Designing a minibinder for a sigma-70 factor

How can a small helical protein cover exposed leucine, valine and phenylalanine side chains while accommodating the charged residues around them? That is the problem posed by this site on the RNA polymerase sigma-70 factor from Acidobacteriota. All structures and binding effects here are computed, and none has been tested experimentally.

Target sequence: MTESGTDAAAPERRGRVSGRAEDGWTDARLVEACLSGNQAAWAALVERYARLIYSVPRRYQATPEDAEDIFQTVCLELYNALPRLRKVDSLRSWLMTVASHASLAWKTARTRRGHVVDVDDADPVRLSTVDRDLLEDVERDQLVRDAVRSLPERCRELVGILFFEQPPRSYKEVAAHFGLAVGSLGFIRGRCLQKLQKALREAGIARA

Starting binder: MSEEEKKKIYREKMKEFKEAMEKAEESGDPDEIAKVINKGGQEFLNLLAFTPEHMGLEEQEEAVKIF

Predicted structure:
């Protein structure tokens, strides 16, 4: 890893820190520099968030080796998402969300090995009550999406179109897609939501 | 945030969504229904994923019936 000494005093910050200038930059400044090919900015960005990113798979009982794989997956996602991250309100929250999804995917693939993992270099103090609430929200969102995928095809498609598709379709467009009268959609939506609720309860029991 | 505070917030959001859907259904305008779903539908689905300890089983079943 090559550090870049090309960055002048960080223009967005007055509280300069001894050492690398990139350590004092905002997330927005780091992202812009990464997009310009500044490898020192990339290293600083990854180092800034490394303990946060590692902390998430630990909550899902990943082994140290699997936590490293998850970390690498998150870093790849971060790299590929850099152009979109100019507009993100919170890089920290985005990274926690990505790490949660990667950890949940890992856990699903490793059903037999959900035991507690000793990853002791993490500092749990960095996971505030707000951070834990965010992780719970991400887990809940993923449970809902998994339950939707488990629905019969017609319900999966209907719930996907009504609740998740962007840009949204009008109700008339949805009815036309299914060859239904608009008045019938409410009844069918209700039945599909009942099936979704059942799937969510079954997933909640398995999670407990 | 405490479990009781979370339950209160989720119940308030469920009630708001249920009332919005009821008003949209009463209007007879399918575009009003689509607006309510587009605005709050994903949050409603996330509320359905609460464990029984967070939200009563009867409340969950009643909310689905309103849909």
């Amino acid at each position: 890893m090559t550090e870049s000494g090309t960055d002048a005093a960080a223009p967005e910050r007055r509280g300069r820190v001894s050492g690398r200038a990139e350590d004092g930059w905002t997330d927005a400044r780091l992202v812009e520099a990464c997009l310009s090919g500044n490898q020192a900015a990339w290293a600083a960005l990854v180092e800034r968030y490394a303990r946060l990113i590692y902390s998430v798979p630990r909550r899902y009982q990943a082994t140290p080796e699997d936590a490293e794989d998850i970390f690498q997956t998150v870093c790849l996602e971060l790299y590929n998402a850099l152009p979109r991250l100019r507009k993100v309100d919170s890089l920290r929250s985005w990274l926690m969300t990505v790490a949660s999804h990667a950890s949940l995917a890992w856990k699903t693939a490793r059903t037999r090995r959900g035991h507690v993992v000793d990853v002791d270099d993490a500092d749990p103090v960095r996971l505030s009550t707000v951070d834990r609430d965010l992780l719970e929200d991400v887990e809940r969102d993923q449970l809902v999406r998994d339950a939707v995928r488990s629905l019969p095809e017609r319900c999966r498609e209907l719930v996907g179109i009504l609740f998740f598709e962007q840009p949204p379709r009008s109700y008339k467009e949805v009815a036309a897609h299914f060859g239904l009268a608009v008045g019938s959609l409410g009844f069918i939506r209700g039945r599909c939501l009942q099936k979704l609720q059942k799937a969510l309860r079954e997933a909640g029991i398995a999670r407990a | 945030m405490s479990e009781e505070e979370k339950k209160k917030i989720y119940r308030e959001k469920m009630k708001e969504f249920k009332e919005a859907m009821e008003k949209a259904e009463e209007s007879g305008d399918p575009d009003e229904i689509a607006k309510v779903i587009n605005k709050g539908g994903q949050e409603f689905l996330n509320l359905l994923a609460f464990t029984p300890e967070h939200m009563g089983l009867e409340e969950q079943e009643e909310a689905v019936k309103i849909f």

Mutations are always in the 67-residue binder, and residues numbered above 100 belong to the target. Each design is built from, and compared with, the best so far, called the working design.

1. Q: Would E25M+N46S bind less well than the starting design? A: Yes, far less well, by prediction. Binder E25 forms a salt bridge with target R189, and N46 rests against R140. The variant has no reliably modeled placement, so neither mutation can be singled out.

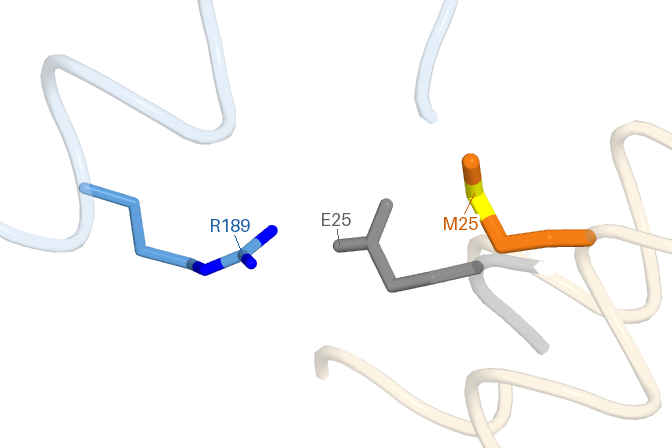
E25M is overlaid on the earlier pose near target R189, with the old side chain gray, the new one orange and target residues blue. The close-ups each come from a single predicted structure, whose polar contacts are dashed; the description keeps to bonds found in a majority of the models.

2. Q: Is E53Q a gain, a loss or neutral for binding? A: A large predicted gain. In binder helix 3, E53 has no steady partner, whereas Q53 hydrogen-bonds to the backbone of target G204. An amide can donate a hydrogen bond where a carboxylate cannot, which may help, though contacts also shift elsewhere, with P52 replacing L57 against R201. This becomes the working design.

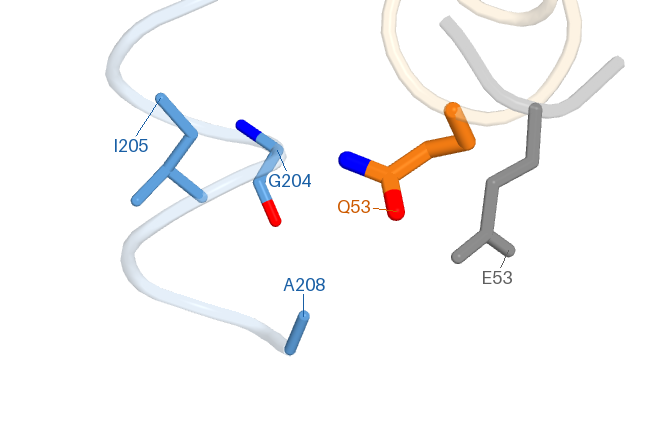
E53Q is shown near target G204, I205 and A208, with the old binder laid onto the new pose.

3. Q: Does N46V+A49W push affinity up or down? A: Sharply down, in the model. V46 leans on target R140, which N46 only grazed, and W49 adds V144 to alanine's contacts with R140 and L200. However, binder L45 loses L196 and F50 loses R140, so the added bulk may displace its neighbors.

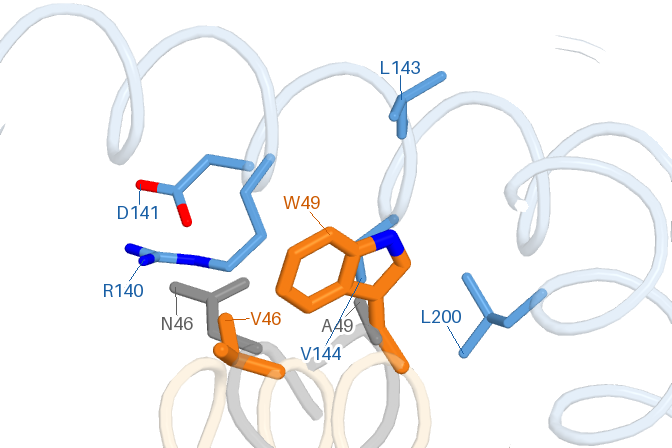
N46V+A49W is shown with target R140, D141, L143, V144 and L200.

4. Q: Would I37E bind less well than the working design? A: Yes, much weaker binding is expected. In helix 2, I37 lies against target L162, F163 and R189. Glutamate gains a salt bridge to R189 and a hydrogen bond to Y171 but leaves L162 and F163. The polar bonds apparently cannot repay the lost hydrophobic contact.

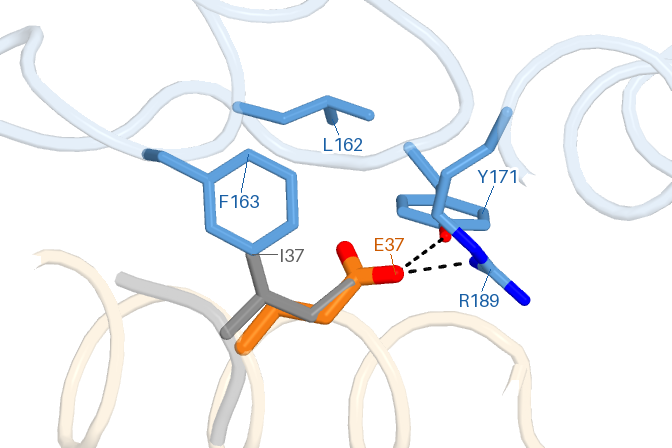
I37E is shown with target L162, F163, Y171 and R189.

5. Q: Gain, loss or neutral: which describes A34V+L45V? A: A large computed loss. Binder A34 touches target Y171, while L45 nestles among V144, F163, F164 and L196. No dependable complex emerges for the variant. Valine could be too bulky at 34, too short at 45, or both.

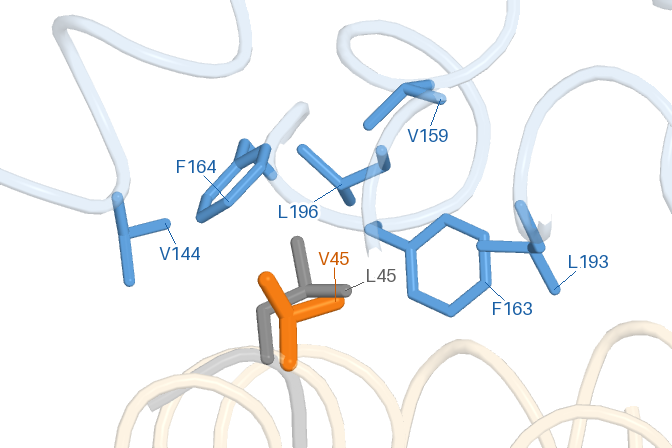
L45V is shown with target V144, F163, F164 and L196.

6. Q: Which way does D31Y move affinity? A: Far down, by prediction. In helix 2, D31 touches target S170 and hydrogen-bonds to the Y171 backbone. A small acceptor probably suits this loop better than a ring, though the variant's placement is too uncertain to inspect.

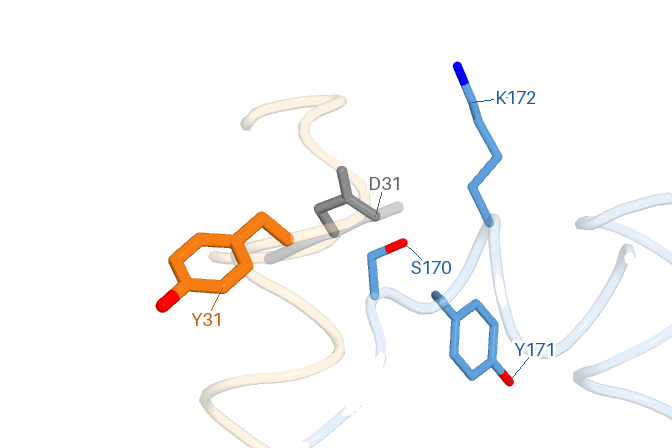
D31Y is shown with target S170, Y171 and K172.

7. Q: Would N46S+P52A weaken binding? A: No, it is predicted to bind better. S46 turns asparagine's glancing contacts into packing on target R140 and a hydrogen bond to D141. A52 keeps proline's contact with R201 and adds L200. Either mutation could be responsible, and both enter the working design.

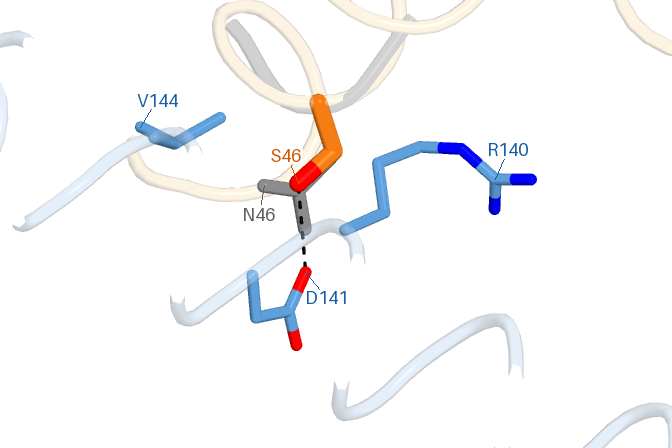
N46S is shown with target R140, D141 and V144.

8. Q: Would you label G41S+L45Q a gain, a loss or neutral? A: A large modeled loss. Binder loop residue 41 only brushes target F163, before and after. Q45 keeps V144 and F164 but gives up F163 and L196, suggesting that an amide suits this oily patch poorly, although G41S may contribute.

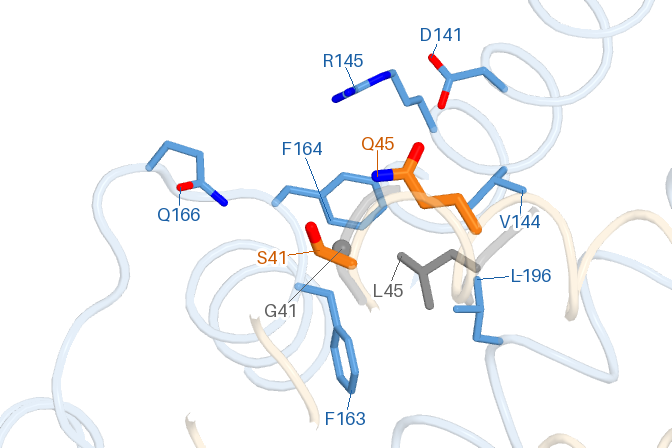
G41S+L45Q is shown with target V144, F163, F164 and L196.

9. Q: Does T51A raise or lower affinity? A: Neither, it seems from the prediction. At this helix 3 position, neither threonine nor alanine steadily touches the target, and contacts elsewhere are both gained and lost. The working design keeps T51.

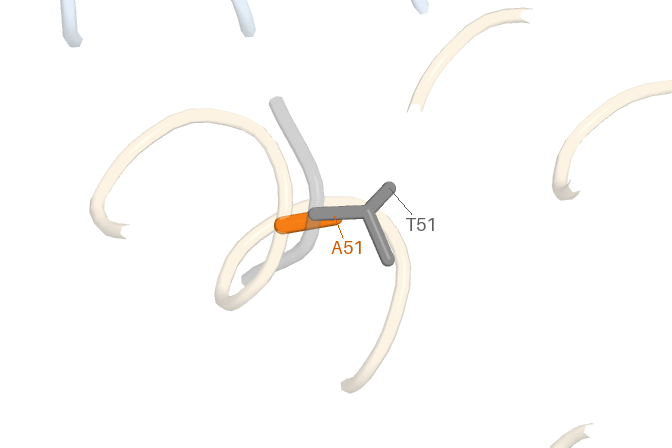
T51A is shown with no target residue close enough to draw.

10. Q: Would G41D+A52W bind less well? A: Yes, a steep drop is predicted. Binder G41 skims target F163, and A52 sits against L200 and R201. Charge beside the ring or bulk at 52 might interfere, but the variant yields no trustworthy arrangement to check.

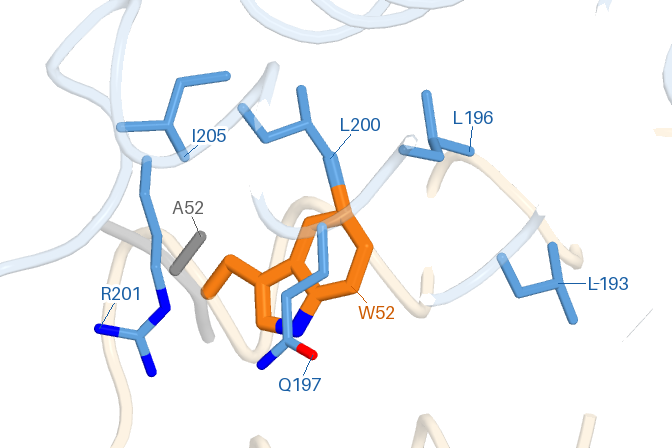
A52W is shown with target Q197, L200, R201 and I205.

11. Q: Is D31Y+F50W a gain, a loss or neutral? A: A predicted loss. Y31 still touches target S170 but lacks aspartate's bond to the Y171 backbone, consistent with design 6. W50 lies on R140 as phenylalanine did, while binder K6 loses its salt bridges. The share due to F50W is unclear.

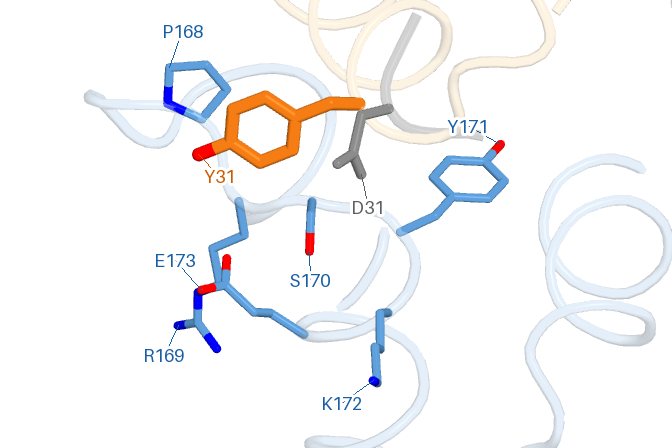
D31Y is shown with target residues P168 through E173.

12. Q: In your view, does L45H+A52S send affinity up or down? A: Far down, as computed. H45 gains a hydrogen bond to target D141 but loses F163 and L196, while S52 keeps L200 and loses R201. Trading hydrophobic contact for polarity again looks costly, though neither mutation is tested alone.

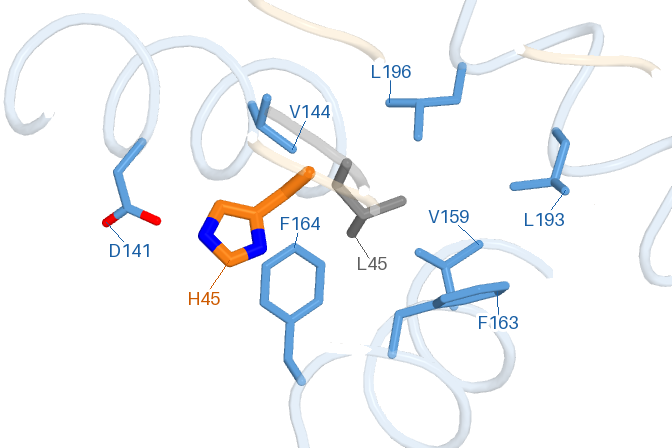
L45H is shown with target D141, V144, F163, F164 and L196.

13. Q: Would K6L+E61P hold the target less well? A: Yes, far less well in the model. In helix 1, K6 pairs with target D133 and E136, and in helix 4, E61 grazes Q197. Neither replacement makes a steady contact. Lost charge pairing could matter, as could proline disturbing its helix.

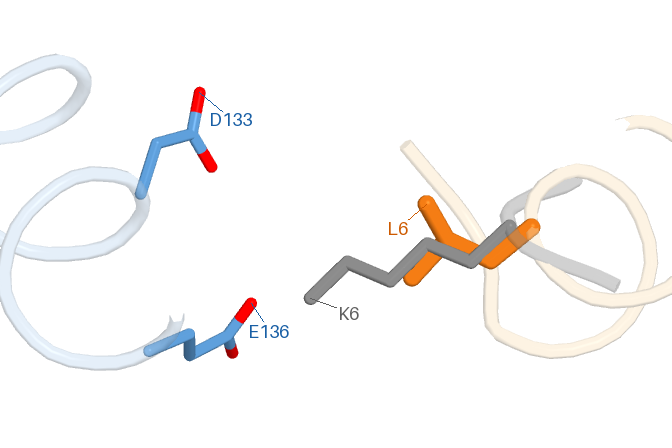
K6L is shown with target D133 and E136.

14. Q: How would you classify D31I+N38Y: gain, loss or neutral? A: A large expected loss. Binder N38 hydrogen-bonds to target Q166 and the backbones of L162 and E165, while D31 holds the Y171 backbone. The variant finds no reliable position, perhaps because both compact polar anchors are gone.

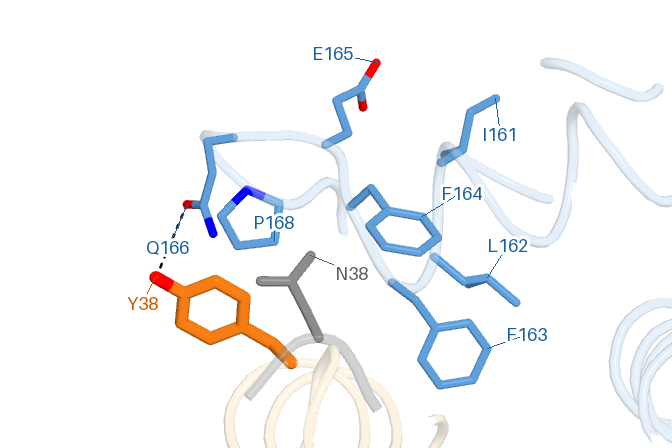
N38Y is shown with target L162, E165, Q166 and P168.

15. Q: Does the reversal S46N push affinity up or down? A: Neither direction, the model suggests. Asparagine gives up serine's bond to target D141 and only skims R140, D141 and V144. That bond therefore seems dispensable, pointing to P52A as the likelier source of the gain in design 7. The working design keeps S46.

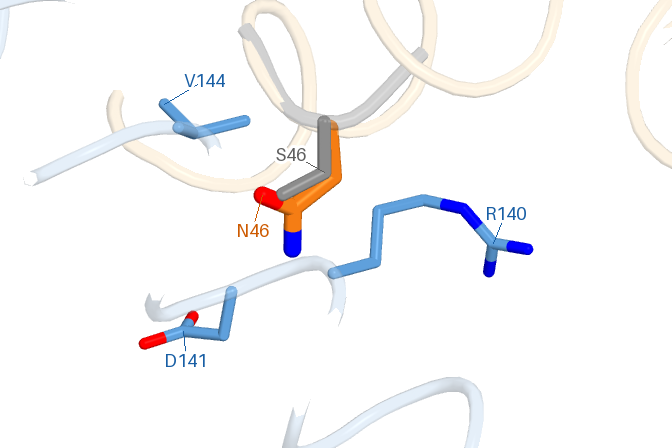
S46N is shown with target R140, D141 and V144.

16. Q: Would I33V+Q42P bind less well? A: No, better binding is predicted. V33 touches target Y171 more lightly than isoleucine, and P42 keeps F164 but loses glutamine's contact with D141 and hydrogen bond to R145. These contacts do not explain the gain. Proline might steady the start of helix 3, but its effect is not isolated. Both mutations are carried forward.

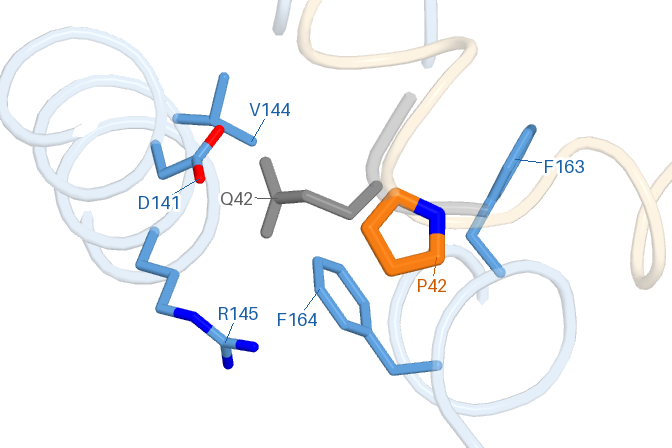
Q42P is shown with target D141, R145, F163 and F164.

17. Q: Is E61K+V64N a gain, a loss or neutral? A: A large predicted loss. Binder E61 now forms a salt bridge with target R201, whereas K61 finds no steady partner. V64 fits against L193, Q194 and Q197, which N64 scarcely reaches. Charge repulsion and poorer packing are both plausible causes.

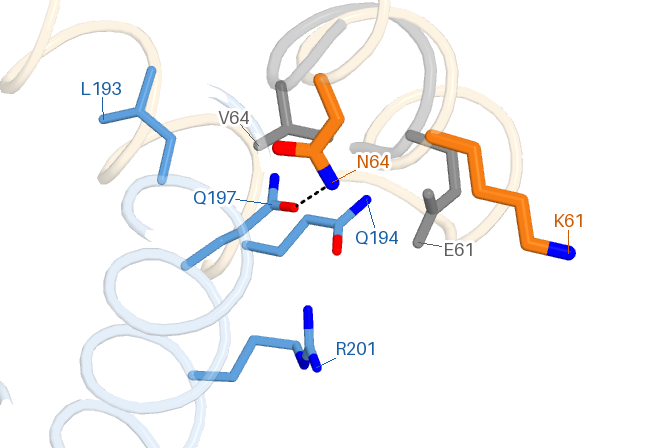
E61K+V64N is shown with target L193, Q194, Q197 and R201.

The best overall is design 16, which carries I33V+Q42P+N46S+P52A+E53Q and is predicted to bind far better than the start, with a confidently modeled interface.

Final binder: MSEEEKKKIYREKMKEFKEAMEKAEESGDPDEVAKVINKGGPEFLSLLAFTAQHMGLEEQEEAVKIF

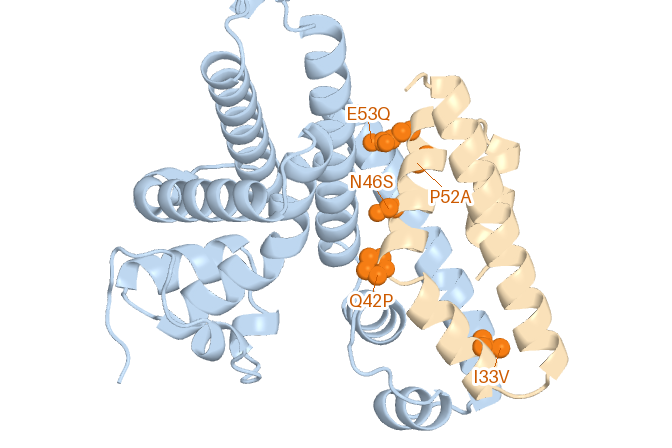
The final complex is shown with the target pale blue, the binder pale orange and the side chains that differ from the start as orange spheres.

What does this target want from a binder? The predictions favor a hydrophobic center, with binder I37 on target L162 and F163, and L45 among V144, F163, F164 and L196. Around it, they favor compact hydrogen-bonding residues, D31 and N38, against the target backbone. The charge pairs of K6 with D133 and E136 and of E61 with R201 also look worth keeping, as does nonpolar V64, although the evidence for these, as for N38 and L45, comes from paired mutations.

Glutamine at 53 is the clearest single improvement, though its partner shifts from target G204 to R140 in the final model. The predictions also favor alanine at 52 and V33 together with P42, while accepting serine or asparagine at 46 and threonine or alanine at 51. They disfavor designs that put polar residues at 37 or 45, even when new hydrogen bonds form, and those that bring large rings to 31, 38, 49 or 52.